Scientist: What surface of the target does this antibody cover?

Colleague: A mostly helical patch on a STAS domain-containing protein from Aliamphritea, where leucine, valine and methionine side chains lie among polar and acidic ones. The structures and binding outcomes we discuss are all computed, and none is measured.

Scientist: The target sequence is: MAPFSCKPEAPDTLLLSGDLIFATAEHARQVTEARLAERTGRVVMDFSEISRVDSSALAFWLSCQRLAERNSLSLEAYNFPDEMVQMAELVGLSSSRIWK

The starting antibody Fv is: VH: QVQLPESGPRLVKPSETLSLTCSVSGESISNTKYLWTWIRQHPGKGLEWIGNIFPLGLTNYSPSLKTRLTISIDTSKNQFYLRLNSATAADTAVYYCARLIFAKTPSGKPYLRIDVWGQGTTVTVSS VL: DIVMTQSPLSLPVTPGEPASISCRSSQSLLRSNGNTSLDWYLQKPGQSPQLLIYLVSNRASGVPDRFSGSGSGTYFTLKISRVEAEDVGVYYCMQRLRASNTFGQGTKVEIK

The two are predicted to dock like this:
């Protein structure tokens, strides 16, 4: 299990790394939401260093989107894992198309 | 073998909260290969999907029920729950819990299906 | 929500004869991965529903080959090549394309 981290990479970019699975997802949510709460405007979440994902990653992503909506953030995901795209499609979340 | 018995009060008064428990046995509710579902069947009518919950609590609700509906999960008890506020006679139904599985076709395409159903429990909303 | 409309709602049958049930969706059920998210369930009298066909045409484990599914886009058909007495019950189509899943109204198949 690779520990999750969320670090500022650029003024508007948060780099995500490690595993985003059942065991790590609550910690990932807490850390990432704290980072989002500090910000305004446009935020990019970069998934390029995420290694393992399961359906917990969708719960994580939705929590971030809900916080972004509450705080009027423009939240975008870069390098969204293909497995997450596939799962999002299956449960009807793909129509948002906010990942690249 | 996996079983999903439903339990809770069989009679609910109008305006009160309908509350049900699905107790999962033979499988961990935290297994992320699955997600968990409530479905109901009205007397003499068809099936209606109520909502899904993921192991970490992400929910998808039927739009017609969303304002009154809460689905929750307790992984330590291996249970998930249905709460439907402000019950009316229209909520009288047989309630099923069910398991959805994330799977792939032989060609590797992902899909979901319901692979296990509970036996159902009848809830009547009446004075 | 995607509306699922079944026809007929009641289907009296004679054993040994073919039967056909249609299901229409208010919008296409085709996913970007090429799958079409349309399943068929059978609820036999006194039982919970059980999966019959998934992704339009794939029979679930243990389902006899007299059952077949077909269709695309917004129109789907379940066929029984020769109805048997054990096939009575209510048949439902279900879509799972969006966050909200919906069933058709059901088709009650019964012996004449």
């Amino acid at each position: 299990m690779a520990p999750f981290s969320c670090k500022p990479e650029a003024p508007d970019t948060l780099l995500l790394s490690g595993d985003l699975i059942f065991a790590t997802a609550e910690h990932a949510r807490q850390v990432t939401e704290a980072r989002l709460a500090e910000r305004t405007g446009r935020v990019v979440m970069d998934f390029s260093e995420i290694s393992r994902v399961d359906s917990s990653a969708l719960a994580f992503w939705l929590s971030c989107q809900r916080l972004a909506e509450r705080n009027s953030l423009s939240l975008e995901a870069y390098n969204f894992p293909d497995e997450m795209v596939q799962m999002a499609e299956l449960v009807g979340l793909s129509s948002s198309r906010i990942w690249k | 073998q996996v079983q999903l018995p439903e339990s809770g009060p069989r009679l609910v008064k109008p305006s009160e909260t309908l509350s049900l428990t699905c107790s999962v046995s033979g499988e961990s509710i935290s297994n992320t290969k699955y997600l968990w579902t409530w479905i109901r069947q009205h007397p003499g009518k068809g099936l209606e999907w109520i909502g899904n919950i993921f192991p970490l609590g992400l929910t998808n609700y039927s739009p017609s029920l969303k304002t009154r509906l809460t689905i929750s999960i307790d992984t330590s008890k291996n249970q998930f729950y249905l709460r439907l506020n402000s019950a009316t006679a229209a909520d009288t139904a047989v309630y099923y819990c069910a398991r959805l599985i994330f799977a792939k076709t032989p060609s590797g395409k992902p899909y979901l299906r319901i692979d296990v159903w509970g036996q159902g429990t009848t809830v009547t909303v009446s004075s | 929500d995607i509306v699922m409309t079944q026809s007929p709602l009641s289907l009296p049958v004679t054993p040994g004869e073919p039967a056909s049930i249609s299901c229409r969706s208010s919008q296409s059920l085709l996913r970007s991965n090429g799958n079409t998210s349309l399943d068929w369930y059978l609820q036999k009298p006194g039982q919970s529903p059980q999966l019959l066909i998934y992704l339009v045409s794939n029979r679930a484990s243990g389902v006899p080959d007299r059952f077949s599914g077909s269709g695309s886009g917004t129109y789907f058909t379940l066929k029984i090549s020769r109805v048997e007495a054990e096939d009575v019950g209510v048949y439902y189509c279900m879509q799972r394309l969006r966050a909200s899943n919906t069933f058709g109204q059901g088709t009650k198949v019964e012996i004449k």

Numbering runs sequentially along each chain rather than following an antibody scheme. H: marks the heavy chain, L: the light chain, and residues without a prefix are the target's.

The first round is H:G108R in CDR-H3, where the glycine has no steady target contact. Is the variant predicted to bind better, worse or the same as the starting design?

Colleague: About the same. The arginine finds no steady partner either, so its charge apparently goes unused. The starting design remains the running best.

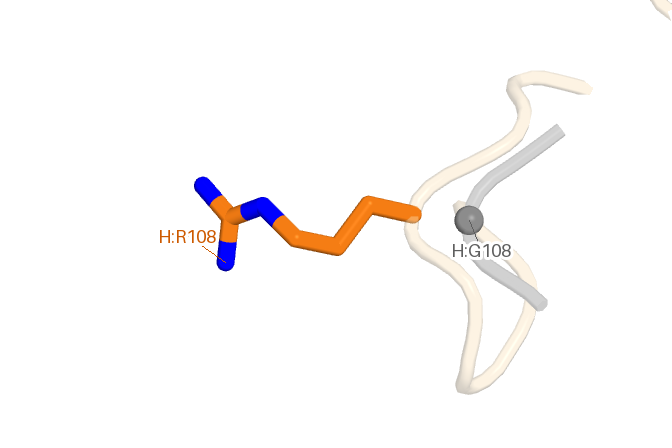
H:G108R, with no target residue near enough to draw; close-ups show the old side chain in gray, the new one in orange and target residues in blue. Dashes in these pictures mark polar contacts in a single prediction; the discussion ignores those that don't recur across predictions.

Scientist: L:Ser32, in CDR-L1, only grazes Glu89. Does L:S32H disrupt the modelled association?

Colleague: No, it is essentially unaffected. Histidine also just brushes Glu89, and the neighbouring L:Arg31 loses its hydrogen bond to the Leu90 backbone at no evident cost. The serine stays.

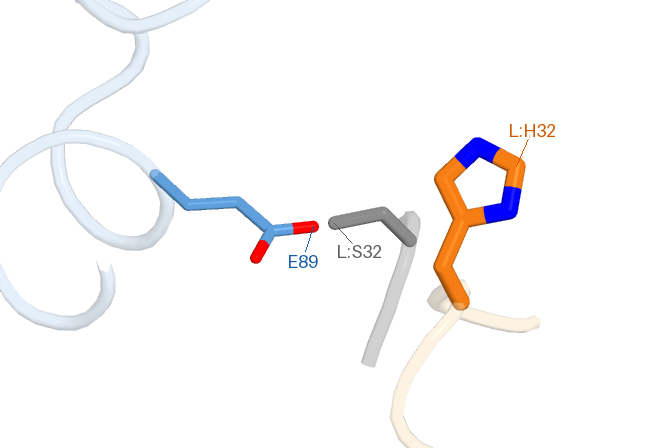
L:S32H beside the target's Glu89.

Scientist: H:Phe54, in CDR-H2, rests against the target's Ser55, Leu58 and Val91. Say whether H:F54W raises predicted binding.

Colleague: It does, and this becomes the running best. The pose shifts, and the tryptophan lies on Leu58, Ala59 and Leu62. H:Thr32 now meets Ala59, H:Leu35 meets Val91 and H:Leu56 meets Leu62, while H:Ser30 and H:Thr32 leave Phe22 and the H:Thr32 hydrogen bond to Asp54 goes. The broader ring probably covers this nonpolar helix face better, though the whole rearrangement may contribute.

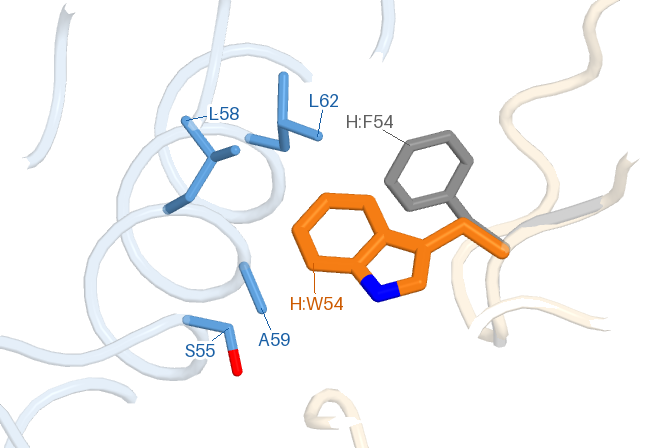
H:F54W with the target's Ser55, Leu58, Ala59 and Leu62, the old binder laid onto the new pose.

Scientist: Next come H:T32S, H:K104M and L:A99Y together. H:Thr32, in CDR-H1, touches Ala59 and hydrogen-bonds to Ser55 through its backbone. H:Lys104, in CDR-H3, forms a salt bridge with Glu83 and a hydrogen bond to the Val53 backbone. L:Ala99, in CDR-L3, skims Leu90, Val91 and Gly92. Is the variant expected to hold on as well as before?

Colleague: No, it holds less well in the prediction, so none is kept. The serine retains the Ser55 bond and adds one to Ser56, and the tyrosine settles on Val91 and Gly92. Methionine, however, only brushes Val53 and Met87, and H:Pro110 loses Glu83. Giving up both of the lysine's polar links is a plausible cost, but this round cannot separate the mutations.

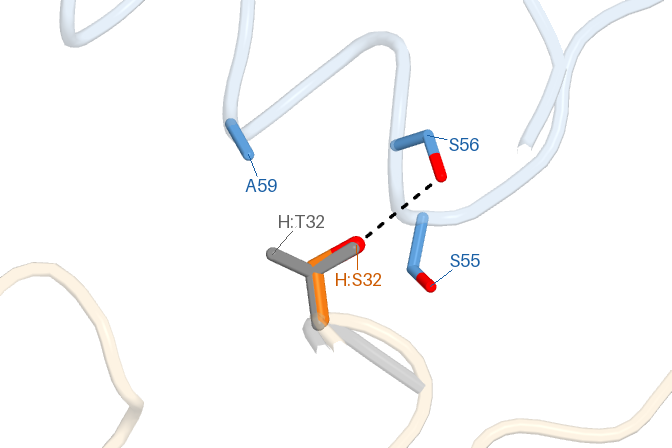
H:T32S with the target's Ser55, Ser56 and Ala59.

Scientist: Suppose the running best acquires only H:T32S, at that threonine by Ser55 and Ala59. Which way would predicted binding move?

Colleague: Downward, and a long way, so the threonine stays. Serine keeps the Ser55 bond and trades Ala59 for contact and a hydrogen bond with Ser56. Meanwhile H:Trp54 gains Val91 and H:Leu58 loses it. Threonine's methyl may help seat this particular design, but such modest changes hardly explain so large a drop.

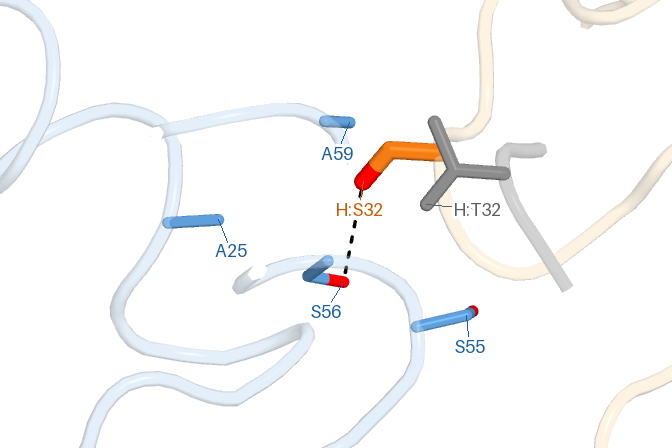
H:T32S with the target's Ala25, Ser55, Ser56 and Ala59.

Scientist: Now H:W54Y, H:N60W and H:F102H. H:Trp54 covers Leu58, Ala59 and Leu62, H:Asn60 hydrogen-bonds to the Val91 backbone, and H:Phe102 in CDR-H3 sits against Ser55, Met87, Leu90 and Val91. What's the predicted verdict?

Colleague: Very unfavourable, with much weaker binding expected, and the set is dropped. No reliable pose emerges, so there are no new contacts to describe. Two rings on largely nonpolar surface become more polar, and a small hydrogen-bonding residue becomes bulky. Any of these could be responsible.

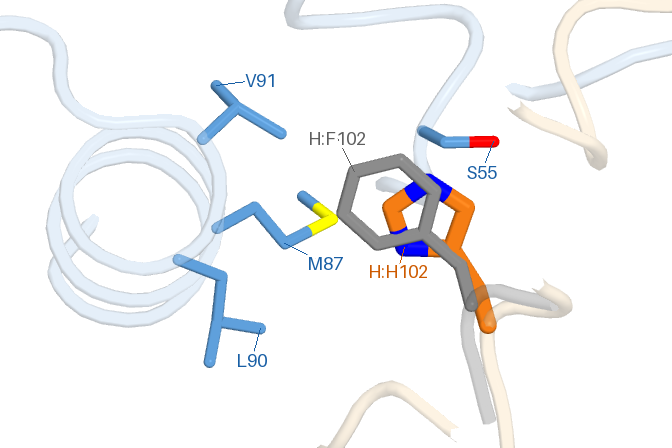
H:F102H with the target's Ser55, Met87, Leu90 and Val91, the variant laid onto the earlier design's pose.

Scientist: Back to L:Ser32, at the fringe of Glu89. Is L:S32R predicted to be better, worse or the same as the running best?

Colleague: About the same, so it isn't adopted. Arginine does form a salt bridge with Glu89. At the edge of an interface, such a pair may only just repay the cost of displacing water and restraining a long side chain.

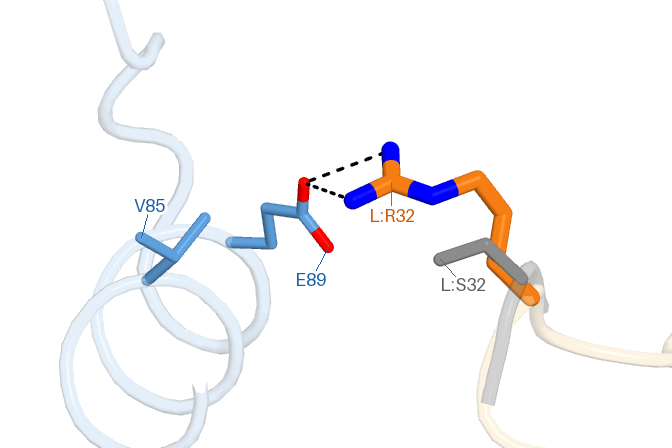
L:S32R with the target's Val85 and Glu89.

Scientist: This round combines H:L35F, H:W54Y and H:Y111I. H:Leu35 in CDR-H1 touches Val91, H:Trp54 lies on Leu58, Ala59 and Leu62, and H:Tyr111 in CDR-H3 hardly reaches Leu90. Do they disrupt the predicted association?

Colleague: Yes, severely, and they are discarded. The model cannot place this variant with confidence. Both sets containing H:W54Y fare badly, which makes it a suspect, but crowding at H:35 or losing the ring at H:111 could also be the cause.

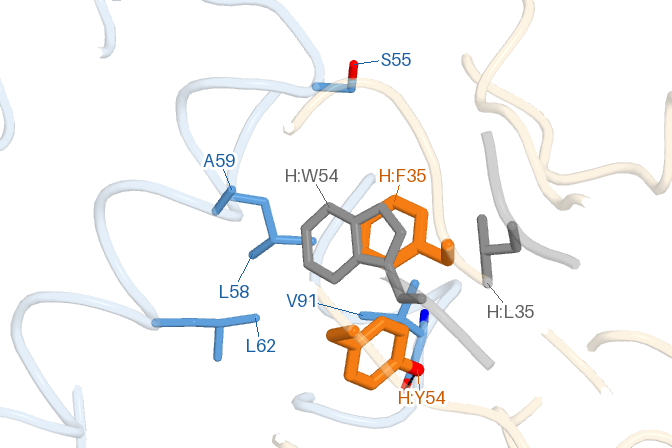
H:W54Y and H:L35F with the target's Ser55, Leu58, Ala59, Leu62 and Val91.

Scientist: Take H:Y111L alone, replacing that tyrosine with its faint Leu90 contact. Say whether it raises computed binding.

Colleague: It doesn't; it lowers it sharply, and the tyrosine stays. Leucine grazes Leu90 just as lightly, but H:Lys104 loses its hydrogen bond to the Val53 backbone. I infer that the ring supports the shape of CDR-H3, so a residue can matter while scarcely meeting the target.

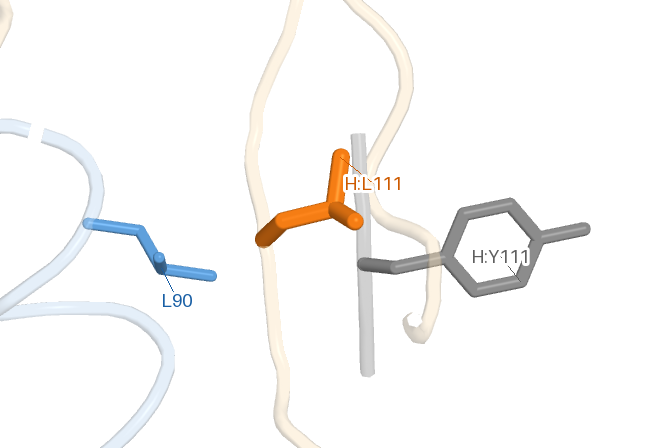
H:Y111L near the target's Leu90.

Scientist: H:Leu56, in CDR-H2, contacts Ala59 and Leu62, and its backbone hydrogen-bonds to Arg66. With H:L56F, does the modelled antibody hold on as well as before?

Colleague: Yes, and even better, making this the new running best. Phenylalanine keeps Ala59 and the Arg66 bond, though not Leu62, and H:Thr32 gains contact with Ser56. A flat ring may fit well over the small alanine, but the contacts alone don't settle why it helps.

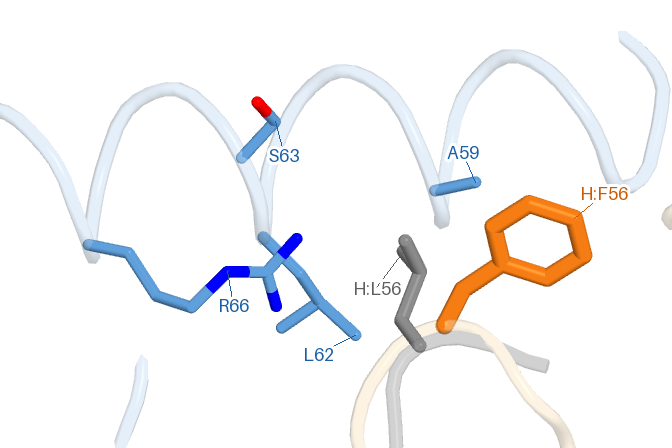
H:L56F with the target's Ala59, Leu62, Ser63 and Arg66.

Scientist: L:Ser37, in CDR-L1, makes no lasting contact with the target. If the running best acquires L:S37L, where does predicted binding go?

Colleague: Steeply downward, with no trustworthy pose, so the serine is retained. Target contacts offer no explanation. Perhaps the larger leucine crowds the neighbouring antibody loops that face Leu90.

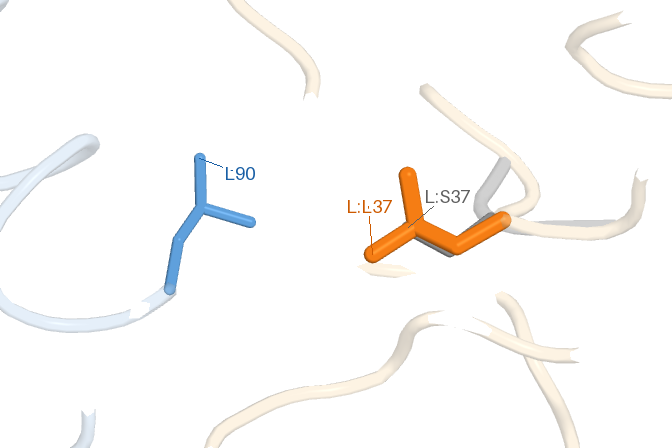
L:S37L with the target's Leu90.

Scientist: H:Leu112, in CDR-H3, sits against Leu90. What's the computed verdict on H:L112F?

Colleague: Strongly unfavourable, and the leucine stays. Again the complex has no dependable pose. Both side chains are hydrophobic, so shape is the likely problem: a rigid ring may not fit the space that leucine fills beside Leu90.

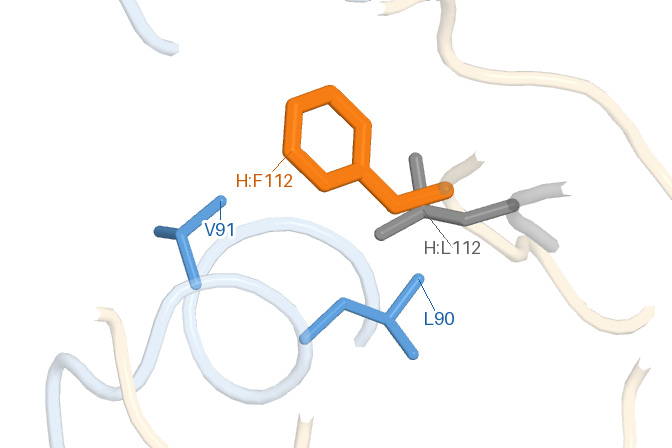
H:L112F with the target's Leu90 and Val91.

Scientist: In the running best, H:Gly108 just brushes Glu83. Is H:G108F expected to bind better, worse or the same?

Colleague: About the same, and it isn't kept. Phenylalanine gets no more than the same glancing contact, which suggests this position faces mostly solvent and gives a ring little to cover.

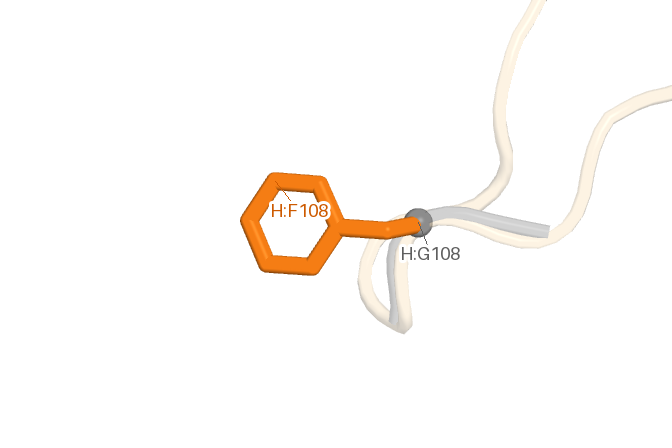
H:G108F, with no target residue close enough to draw.

Scientist: Next are H:L58V, L:R31F and L:A99Y. H:Leu58 in CDR-H2 contacts Val91 and Leu93, L:Arg31 in CDR-L1 lies on Leu90, and L:Ala99 skims Leu90, Val91 and Gly92. Do they disrupt association in the model?

Colleague: No, predicted association is promoted, and all three enter the running best. Valine keeps Val91 and Leu93. L:Phe31 spreads across Gln86, Glu89 and Leu90, while L:Tyr99 rests on Val91 and Gly92 and makes a backbone-to-backbone hydrogen bond with Leu90. L:Ser32 also gains a hydrogen bond to Glu89. The rings plausibly enclose this end of the helix more fully, but no single mutation can take the credit, and L:A99Y also appears in an earlier set that does worse.

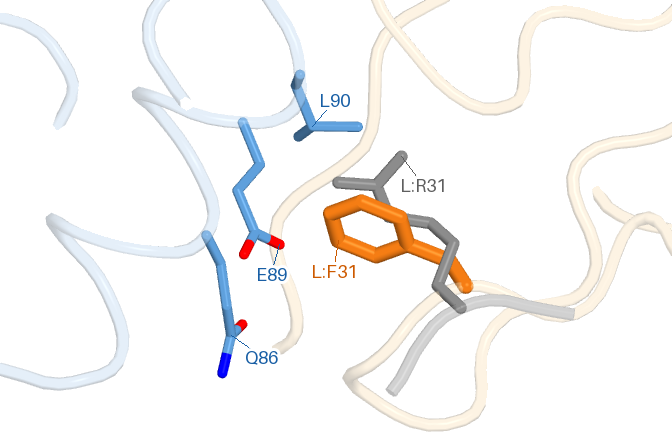
L:R31F with the target's Gln86, Glu89 and Leu90.

Scientist: H:Leu35 still touches Val91. Say whether H:L35S raises predicted binding.

Colleague: It doesn't; binding is about flat, and the leucine stays. Serine has no steady target contact. H:Trp54 gains Val91 but loses Leu58, H:Phe56 reaches Leu62, H:Phe102 reaches Leu90, and H:Thr32 no longer packs against Ser55 and Ser56. The surrounding rings seem to compensate for the missing leucine.

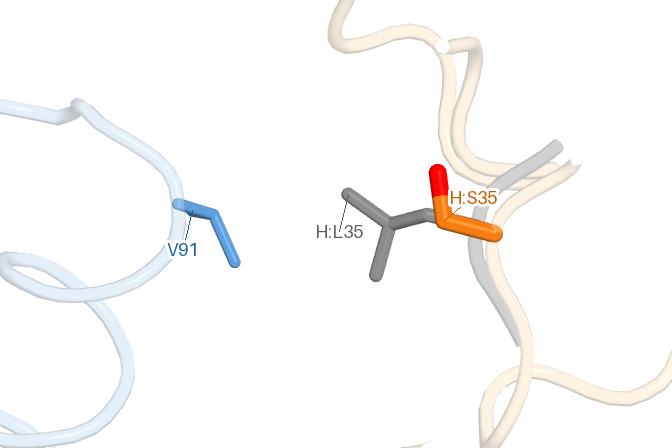
H:L35S near the target's Val91.

Scientist: Now H:G108R, H:Y111F and L:R96L. H:Gly108 grazes Glu83, H:Tyr111 grazes Leu90, and L:Arg96 in CDR-L3 has no steady target contact. Is this variant predicted to hold on as well as before?

Colleague: Yes, about as well, so the running best stands. The new residues make the same light contacts, or none for L:Leu96, and H:Lys33 gains a backbone hydrogen bond to Ser55. Tolerating phenylalanine at H:111 fits the idea that the ring matters more than its hydroxyl, although the other mutations could mask an effect.

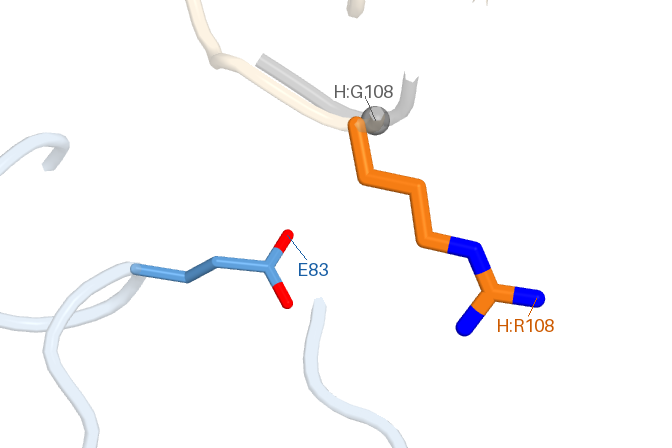
H:G108R near the target's Glu83.

Scientist: And if the running best acquires H:G108R alone, at that glycine bordering Glu83, which way would computed binding move?

Colleague: Probably nowhere, and the glycine stays. Arginine only brushes Arg52 and Glu83, forming no salt bridge. An opposite charge nearby is evidently not enough.

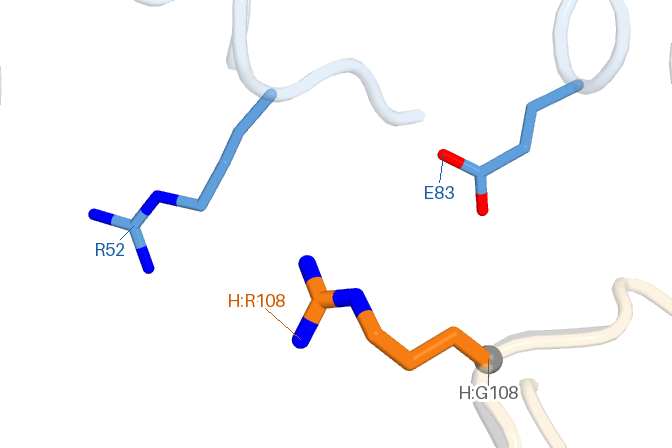
H:G108R with the target's Arg52 and Glu83.

Scientist: H:Thr32 now lies against Ser55 and Ser56, hydrogen-bonding to Ser56 and, through its backbone, to Ser55. What's the predicted verdict on H:T32S in this design?

Colleague: Neutral, with binding about unchanged, so the threonine remains. Serine keeps the backbone bond, adds another to Ser55 and bonds to the Ser56 backbone. The same mutation is very costly in the earlier design, so its effect seems to depend on context. Perhaps the interface now relies less on that methyl group.

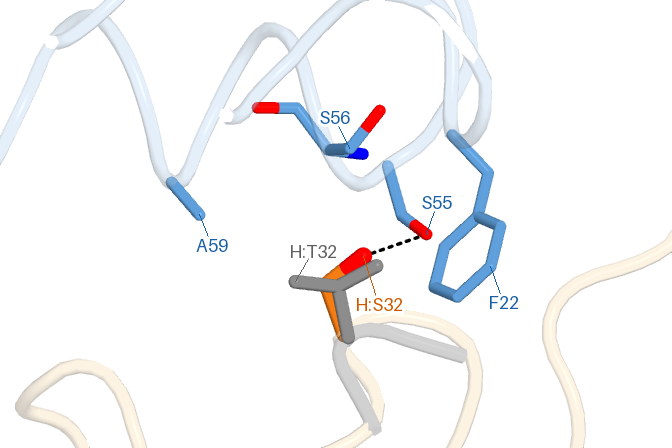
H:T32S with the target's Phe22, Ser55, Ser56 and Ala59.

Scientist: Which design comes out best overall?

Colleague: The one carrying H:F54W, H:L56F, H:L58V, L:R31F and L:A99Y. It is predicted to bind far better than the start, with a confidently modelled interface.

Its sequence is: VH: QVQLPESGPRLVKPSETLSLTCSVSGESISNTKYLWTWIRQHPGKGLEWIGNIWPFGVTNYSPSLKTRLTISIDTSKNQFYLRLNSATAADTAVYYCARLIFAKTPSGKPYLRIDVWGQGTTVTVSS VL: DIVMTQSPLSLPVTPGEPASISCRSSQSLLFSNGNTSLDWYLQKPGQSPQLLIYLVSNRASGVPDRFSGSGSGTYFTLKISRVEAEDVGVYYCMQRLRYSNTFGQGTKVEIK

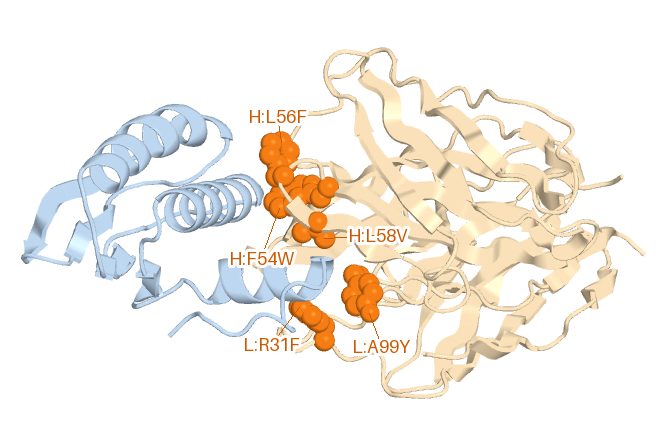
The whole final complex, with the target in pale blue, the binder in pale orange and the side chains that differ from the start as orange spheres.

Scientist: So what does this target want from a binder?

Colleague: The predictions favour hydrophobic cover on two helical stretches. On the one bearing Leu58, Ala59 and Leu62, they favour tryptophan at H:54 and phenylalanine at H:56, each an improvement on its own. Around Met87, Leu90 and Val91, the best design uses H:Phe102, H:Pro110, H:Leu112 and H:Val58, with the rings of L:Phe31 and L:Tyr99, whose support comes only from a combined change.

Polar links border that cover: H:Lys104 to Glu83 and the Val53 backbone, H:Asn60 to the Val91 backbone, L:Ser32 to Glu89, L:Asn33 to Gln86, and H:Thr32 to Ser55 and Ser56. Threonine is the safer choice at H:32.

The predictions argue against an aliphatic residue replacing the ring at H:111, phenylalanine at H:112 and leucine at L:37, and they cast suspicion on tyrosine at H:54. Extra charge or bulk at H:108 or L:32 brings no predicted gain. They favour rings where there is target surface to cover, with the residues that seem to shape the loops left intact.